# An antibody interface on the helices of Sigma-24

The binder covers a helical surface of Sigma-24, from Gammaproteobacteria, where hydrophobic side chains lie among polar and charged ones. It is an antibody Fv that meets this surface mainly through heavy-chain loop CDR-H2 and light-chain loop CDR-L3. The structures and binding outcomes described here are all computed, not measured.

Target sequence: MSEQLTDQVLVERIQKGDKNAFNVLVVRYQNKVAALVSRYVPQADVPDVVQESFIKAYRALASFSR

Starting design: VH: EVQLLESGGGLVQPGGSLRLSCAASGFTFSKDQMNWVRQAPGKGLEWVSSINAEGILIYYADSLKGRFTISRDNSKNTLYLQMNSLRAEDTAVYYCARTRGKRTDIWGQGTLVTVSS VL: QSVLTQPPSASGTPGQRVTISCTGTSSINIGKNLVSWYQQLPGTAPKLLIYGNDKRPSGVPNRFSGSKSGTSASLAISGLRSEDFADYYCGTLDVNFFRYVFGGGTRLEIK

Computed backbone of the complex, before any changes:
């Protein structure tokens, strides 16, 4: 497996229905998103907000599929 | 009746592979997070992997070192665990379990995987 | 081993109240997490007893209760019965790594 695919390549795969490509983005950005979210919600809620954010991002990317 | 039923366990040599299945019935499988949890003989529970309803948020225990792959087929109400490069320490009963609203409330009865030469 | 510490065993007599503790280690801050408790009767699958620190699912008797104070969680069982002979596990989501963890388990014996 490539050590690092660009976000653009991952997005293109996601738009073709490759859910595993999306999981690469989750791993890449999850901690950064969690750090941001923790400024605005109690720590017990951070995992839910982070996960909801990634679900919304997935749905947005999937809507551009050709 | 709400049920989870695991299958695919058995005896396998070290380095081998198995695919476990978990058939769900009695609830809307496509709306719930699913999990694999294992228990070595005489030992405690160990979380293995989780997958969200859409199949896009996937997590693994560090001890697996990329050897296992969780997946789901929502059209068949089935959860899967592909296990590769099996080792003796993977010998365990494997449970599938449903999480709804932070409650891991429905468990299957488990399927035994034995890794031995 | 487990990042959640439970005593390996506990015991009581019928009608007594017993408590089982679950304490986080330096790598898990249980004080900021939601804790669940699971019962495993001999030869059976685990069953959820308590979620969200102190909530009971439908069908779990009110003699089972959960609480959390500081970095320690407790399962209390009042009116102890012979059928309560089981292993009990605490569990929580490690929010820093999005990974679920269980305690090592407590074997409860009824004398």
């Amino acid at each position: 497996m490539s050590e690092q695919l660009t976000d653009q390549v991952l997005v293109e795969r996601i738009q073709k229905g490759d859910k595993n490509a999306f999981n690469v983005l989750v791993v890449r950005y999850q901690n950064k998103v969690a750090a941001l979210v923790s400024r605005y919600v109690p720590q017990a809620d951070v995992p839910d907000v982070v996960q909801e954010s990634f679900i919304k991002a997935y749905r947005a990317l999937a809507s551009f599929s050709r | 009746e709400v049920q989870l039923l695991e299958s695919g366990g058995g005896l396998v040599q070290p380095g081998g592979s198995l695919r476990l299945s978990c058939a769900a019935s009695g609830f809307t499988f496509s709306k719930d997070q699913m999990n694999w949890v294992r228990q070595a003989p005489g030992k405690g529970l160990e979380w293995v992997s989780s997958i969200n309803a859409e199949g896009i948020l996937i997590y693994y225990a560090d001890s697996l070192k990329g050897r296992f792959t969780i997946s789901r087929d929502n059209s068949k109400n089935t959860l899967y665990l592909q296990m590769n490069s099996l080792r003796a320490e993977d010998t365990a009963v494997y449970y599938c379990a449903r999480t709804r609203g932070k409650r891991t409330d429905i468990w299957g009865q488990g399927t035994l995987v034995t890794v031995s030469s | 081993q487990s990042v959640l510490t439970q005593p390996p065993s506990a015991s009581g007599t019928p009608g007594q109240r017993v408590t089982i503790s679950c304490t986080g280690t330096s790598s898990i801050n249980i004080g900021k997490n939601l804790v669940s408790w699971y019962q495993q009767l001999p030869g059976t699958a685990p069953k959820l007893l308590i979620y969200g620190n102190d909530k009971r699912p439908s069908g779990v008797p009110n003699r089972f209760s959960g609480s959390k104070s500081g970095t320690s969680a407790s399962l209390a069982i009042s009116g102890l019965r012979s059928e309560d002979f089981a292993d009990y596990y605490c569990g929580t989501l490690d929010v820093n790594f999005f990974r679920y963890v269980f305690g090592g388990g407590t074997r409860l014996e009824i004398k």

Numbering is sequential along each chain and follows no antibody scheme. Binder residues are marked heavy or light, and all others belong to the target. Each variant is made from the running best and compared with it.

## CDR-L3 and CDR-H2

The first variant changes F to G at light position 98, in CDR-L3, and predicted binding is improved. Light F98 rests against target Q30, P47 and V50, whereas glycine only grazes Q30. New contacts appear around it: light V95 makes a backbone hydrogen bond to Q30, light N96 pairs its backbone with that of N31, and heavy Y59 meets V26. Heavy E54 and I56 lose their contacts with target K19. Removing the ring may give the loop the room or flexibility to settle against the helix. This variant becomes the running best.

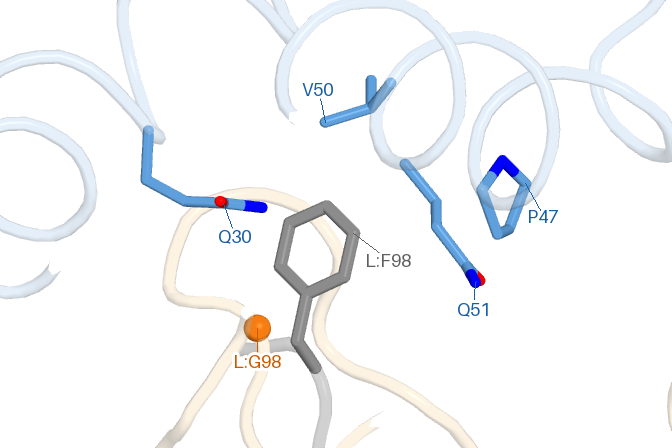
F to G at light position 98, with the old side chain gray, the new residue orange, and target Q30, P47, V50 and Q51 blue. Dashes in these pictures mark polar contacts in a single prediction; some don't hold up in repeat predictions, and the text doesn't count them.

With I to M at heavy position 58, in CDR-H2, predicted binding is reduced. Methionine keeps the backbone hydrogen bond to target N23 and also leans on that residue, while heavy L57 gains contact with F22. These additions do not explain the decline, and the mutation is set aside.

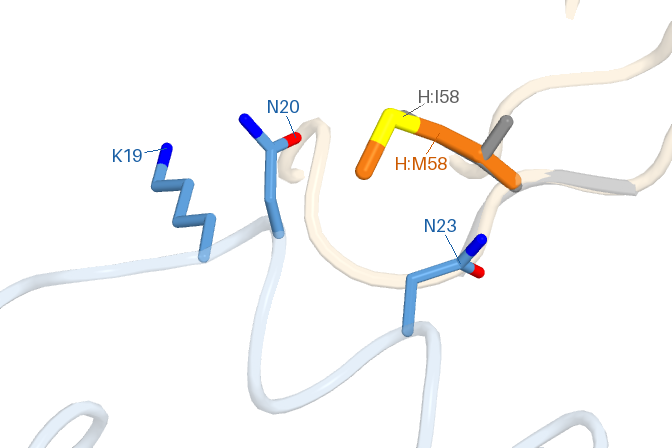
I to M at heavy position 58, beside target K19, N20 and N23.

Changing N to P at heavy position 52 greatly reduces predicted binding. The asparagine only brushes target Q51 and I55, yet the proline variant cannot be placed reliably on the target. Proline restricts the backbone and lacks an amide hydrogen, so it may distort CDR-H2.

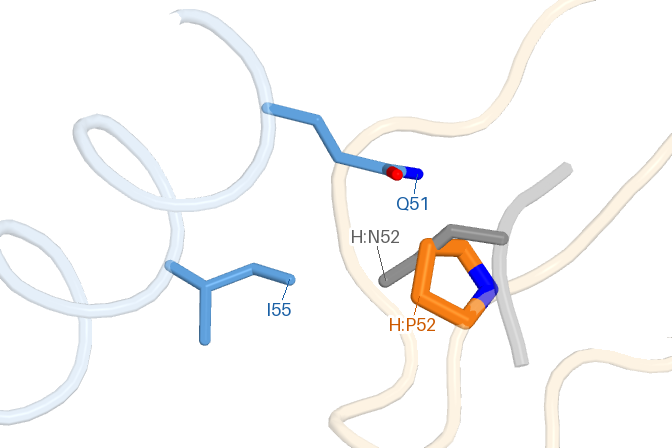
N to P at heavy position 52, with target Q51 and I55.

Predicted binding is sharply reduced by N to T at light position 96. The asparagine shares a backbone-to-backbone hydrogen bond with target N31, and with threonine the arrangement of the complex is uncertain. Threonine has the same backbone groups, so the cause may be an indirect effect on the shape of CDR-L3.

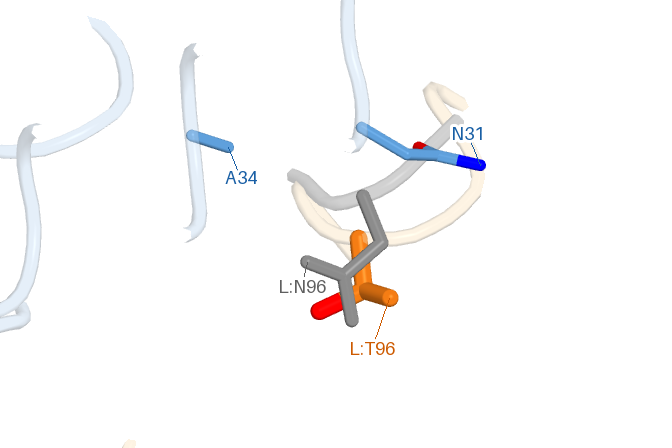
N to T at light position 96, near target N31 and A34.

## The hydrophobic patch and its surroundings

For I to V at heavy position 56, predicted binding is strongly reduced. This CDR-H2 isoleucine nestles against target F22, I55 and Y58, a largely nonpolar cluster suited to an aliphatic side chain. Valine is just one carbon smaller, but yields no dependable model of the complex. The full reach of isoleucine may be needed.

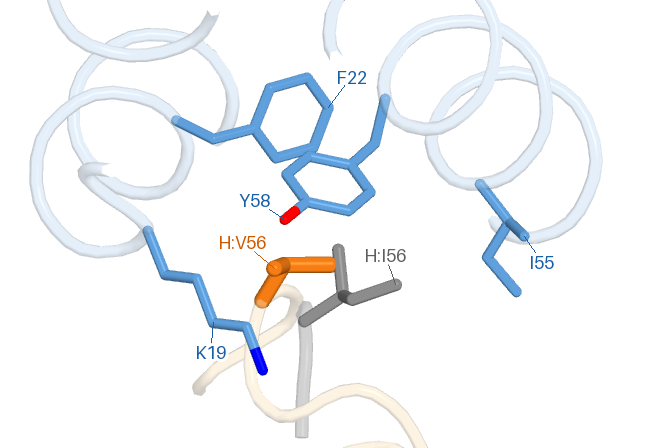
I to V at heavy position 56, among target K19, F22, I55 and Y58.

The neighbouring mutation, L to W at heavy position 57, also leaves predicted binding much reduced. Leucine lies against target V26, Q51 and F54, while the tryptophan variant has no clear placement. The indole is plausibly too bulky for this site, despite being hydrophobic.

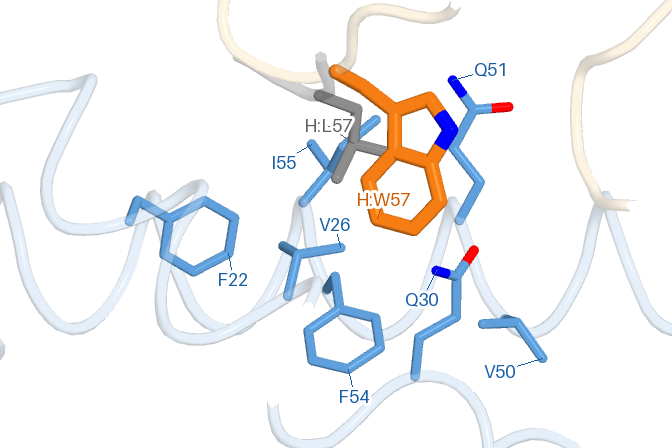
L to W at heavy position 57, with target residues including V26, Q51 and F54.

Back in CDR-L3, N to S at light position 96 reduces predicted binding severely. The modelled complex is too uncertain to show whether the bond to target N31 survives. Serine is unbranched, so the branching of threonine cannot explain both results. Perhaps neither short hydroxyl side chain supports the local geometry.

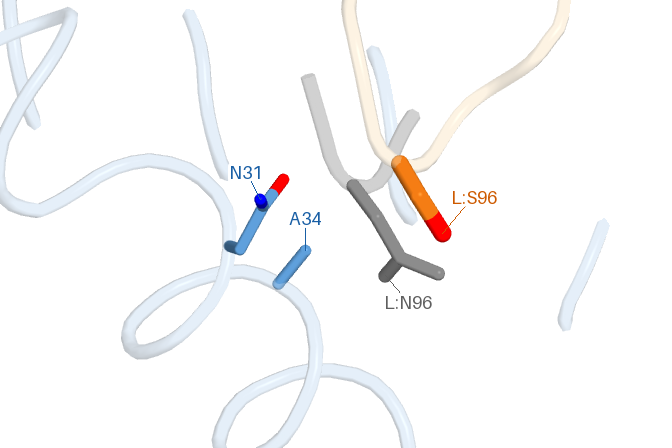
N to S at light position 96, near target N31 and A34.

One variant combines E to K at heavy position 54, K to D at heavy position 102 and L to F at light position 93. Its predicted binding is greatly reduced. In the running best, heavy E54 in CDR-H2 forms a salt bridge with target R59, heavy K102 in CDR-H3 forms one with D48, and light L93 sits against P47. The variant finds no convincing orientation. Both reversals would bring like charges together, and phenylalanine might crowd P47, but their separate effects are unknown.

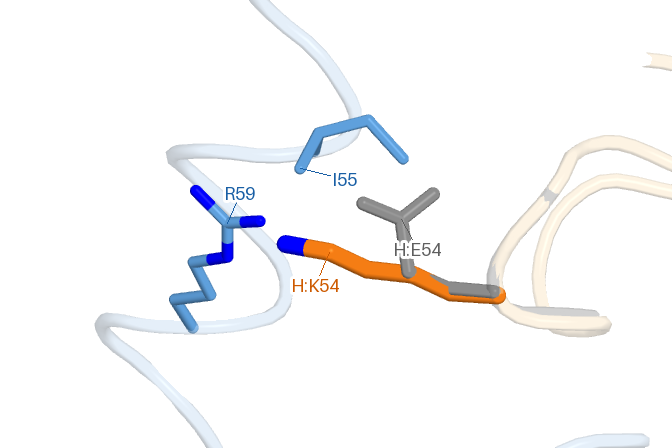
E to K at heavy position 54, laid onto the earlier design's pose, with target I55 and R59.

When the mutation is Y to E at heavy position 59, predicted binding is again far reduced. This CDR-H2 tyrosine covers target V26 and Q30 and hydrogen-bonds to the latter. No trustworthy complex emerges with glutamate, which probably cannot replace the ring and would put a charge beside nonpolar V26.

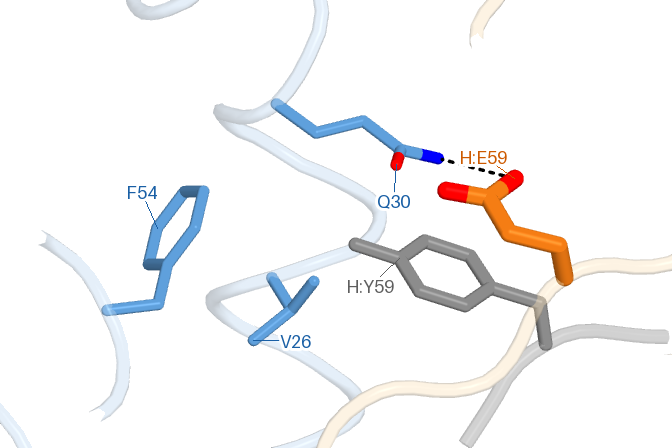
Y to E at heavy position 59, with target V26, Q30 and F54.

A large reduction in predicted binding follows L to E at heavy position 57. The leucine contacts with target V26, Q51 and F54 give way to an unresolved interface, possibly because burying a carboxylate is costly. Together with the tryptophan result, this suggests a site for a medium-sized nonpolar residue. The running best still carries only the mutation at light position 98.

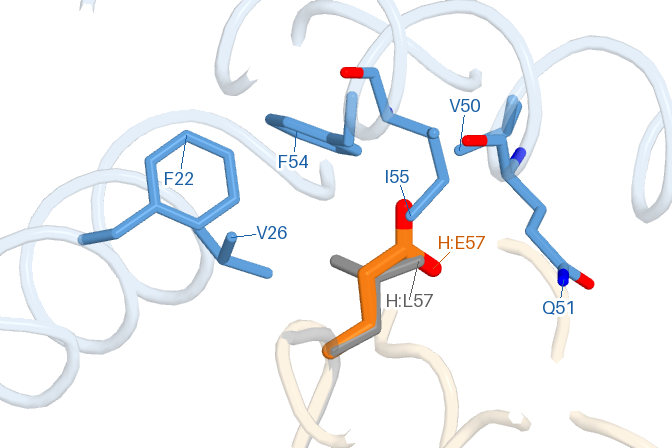
L to E at heavy position 57, laid onto the earlier design's pose, with target residues including V26, Q51 and F54.

## The rim of the interface and CDR-H3

With F to V at light position 97, predicted binding is improved. Both residues merely skim target Q30, so the contacts offer no explanation. Valine is carried forward, joining light G98 in the running best.

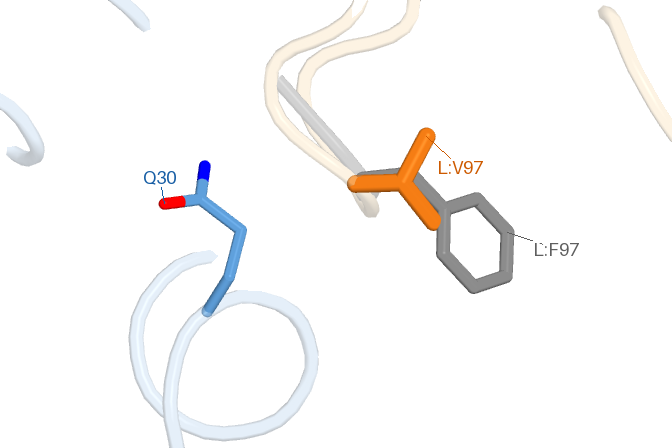
F to V at light position 97, near target Q30.

Predicted binding is essentially unchanged by K to R at heavy position 102. Arginine preserves the salt bridge to target D48, adds a hydrogen bond to Q51 and reaches P47. The shared positive charge may matter more than these extra contacts. The running best keeps lysine.

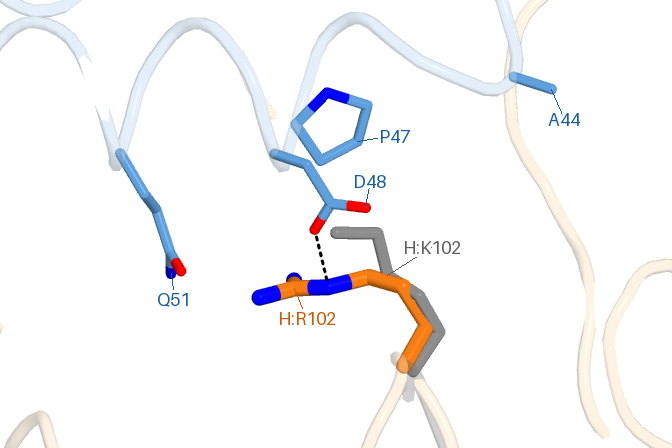
K to R at heavy position 102, with target A44, P47, D48 and Q51.

Mutating G to Q at heavy position 55, in CDR-H2, leaves predicted binding about the same. Either residue has only glancing contact with target K19. Nearby, heavy E54 regains its backbone hydrogen bond to K19, while heavy I56 touches K19 again and adds a backbone hydrogen bond to N23. These contacts bring no evident benefit, and the variant is not adopted.

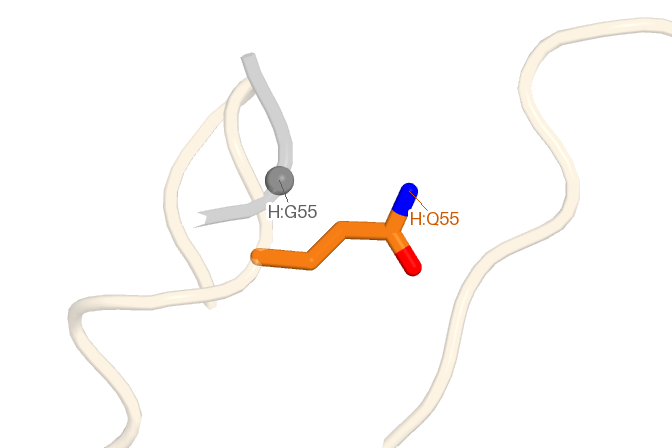
G to Q at heavy position 55, with no target residue close enough to be drawn.

## The loops along target K19 to A35

Another variant brings together G to Q at heavy position 55, I to M at heavy position 58 and N to Y at light position 96, and predicted binding is improved. Light Y96 retains the backbone pairing with target N31 and now lies across N31, A34 and A35, where the small alanines plausibly leave room for a ring. Heavy M58 again adds contact with N23 to its backbone hydrogen bond. Heavy Q55 stays marginal to K19, while heavy E54 and I56 gain the same contacts as with glutamine alone.

Tyrosine is a tempting explanation, since neither heavy mutation helps singly. It is never tested by itself, however, and the mutations may cooperate. All three enter the running best.

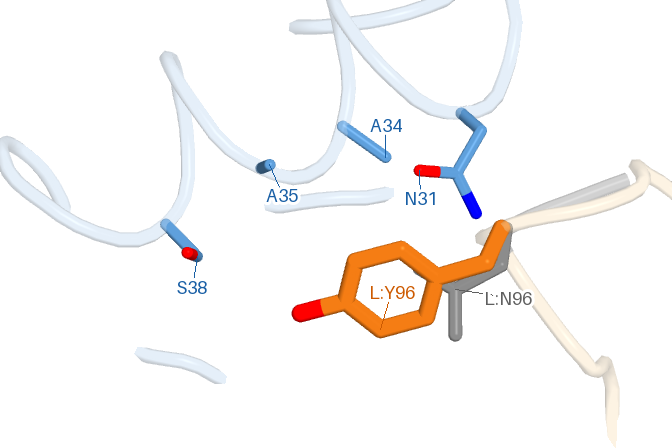
N to Y at light position 96, with target N31, A34, A35 and S38.

After V to M at light position 95, predicted binding is greatly reduced. Valine fits among target A34, V46, P47 and V50 and makes a backbone hydrogen bond to Q30, whereas methionine holds no consistent contact. The disturbance reaches CDR-H2: heavy I56 loses its bond to N23 and its contact with I55, and heavy L57 parts from F54. The longer side chain probably overfills a small hollow and shifts the Fv. Valine stays.

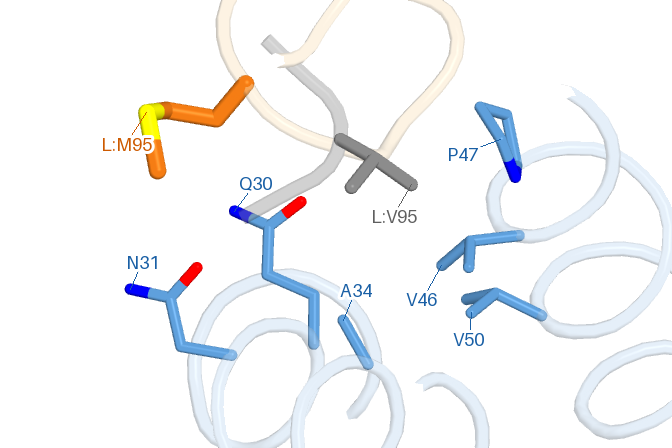
V to M at light position 95, among target Q30, N31, A34, V46, P47 and V50.

The mutation V to R at light position 97 makes little difference to predicted binding. Arginine, like valine, scarcely reaches target Q30, which suggests that the side chain is exposed enough to tolerate a charge. The running best is retained.

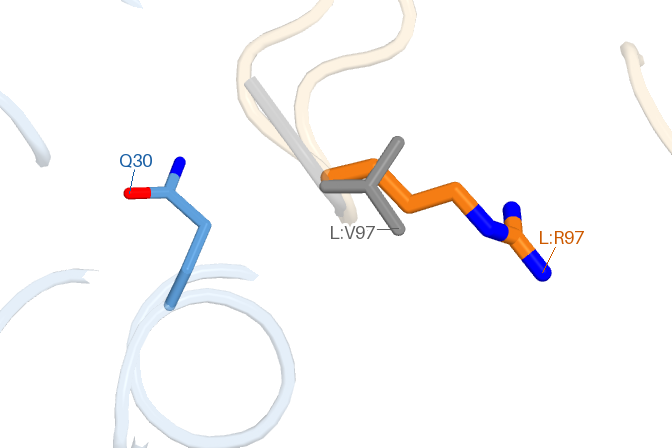
V to R at light position 97, near target Q30.

## The interface as a whole

The best design overall carries heavy Q55 and M58 with light Y96, V97 and G98. Its predicted binding is greatly improved over the start, and its interface is modelled with confidence.

Final design: VH: EVQLLESGGGLVQPGGSLRLSCAASGFTFSKDQMNWVRQAPGKGLEWVSSINAEQILMYYADSLKGRFTISRDNSKNTLYLQMNSLRAEDTAVYYCARTRGKRTDIWGQGTLVTVSS VL: QSVLTQPPSASGTPGQRVTISCTGTSSINIGKNLVSWYQQLPGTAPKLLIYGNDKRPSGVPNRFSGSKSGTSASLAISGLRSEDFADYYCGTLDVYVGRYVFGGGTRLEIK

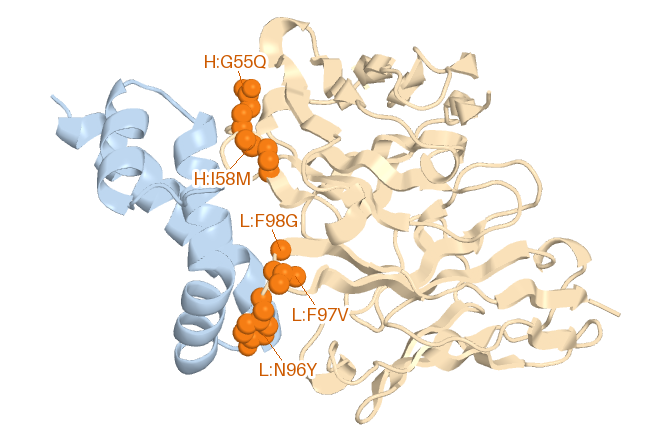
The final complex, with the target pale blue, the binder pale orange and the side chains that differ from the start as orange spheres.

The predictions favor closely fitted nonpolar residues in both main loops. In CDR-H2, these are heavy I56 against target F22, I55 and Y58, heavy L57 against V26 and F54, and the hydrogen-bonding aromatic heavy Y59 at Q30. In CDR-L3, they favor compact light V95, glycine at light position 98 and backbone hydrogen bonds to target Q30 and N31. Light Y96 is favored in the company of heavy Q55 and M58, and light position 97 does better with valine or arginine than with phenylalanine. Complementary charges flank this core, with heavy E54 facing target R59 and lysine or arginine at heavy position 102 facing D48.

The predictions disfavor shortening heavy I56, a bulky or acidic residue at heavy position 57, glutamate at heavy position 59 and proline at heavy position 52. In the light chain, they disfavor lengthening V95 and placing serine or threonine at position 96. Reversing the flanking charges also looks risky, although it is tested only in combination.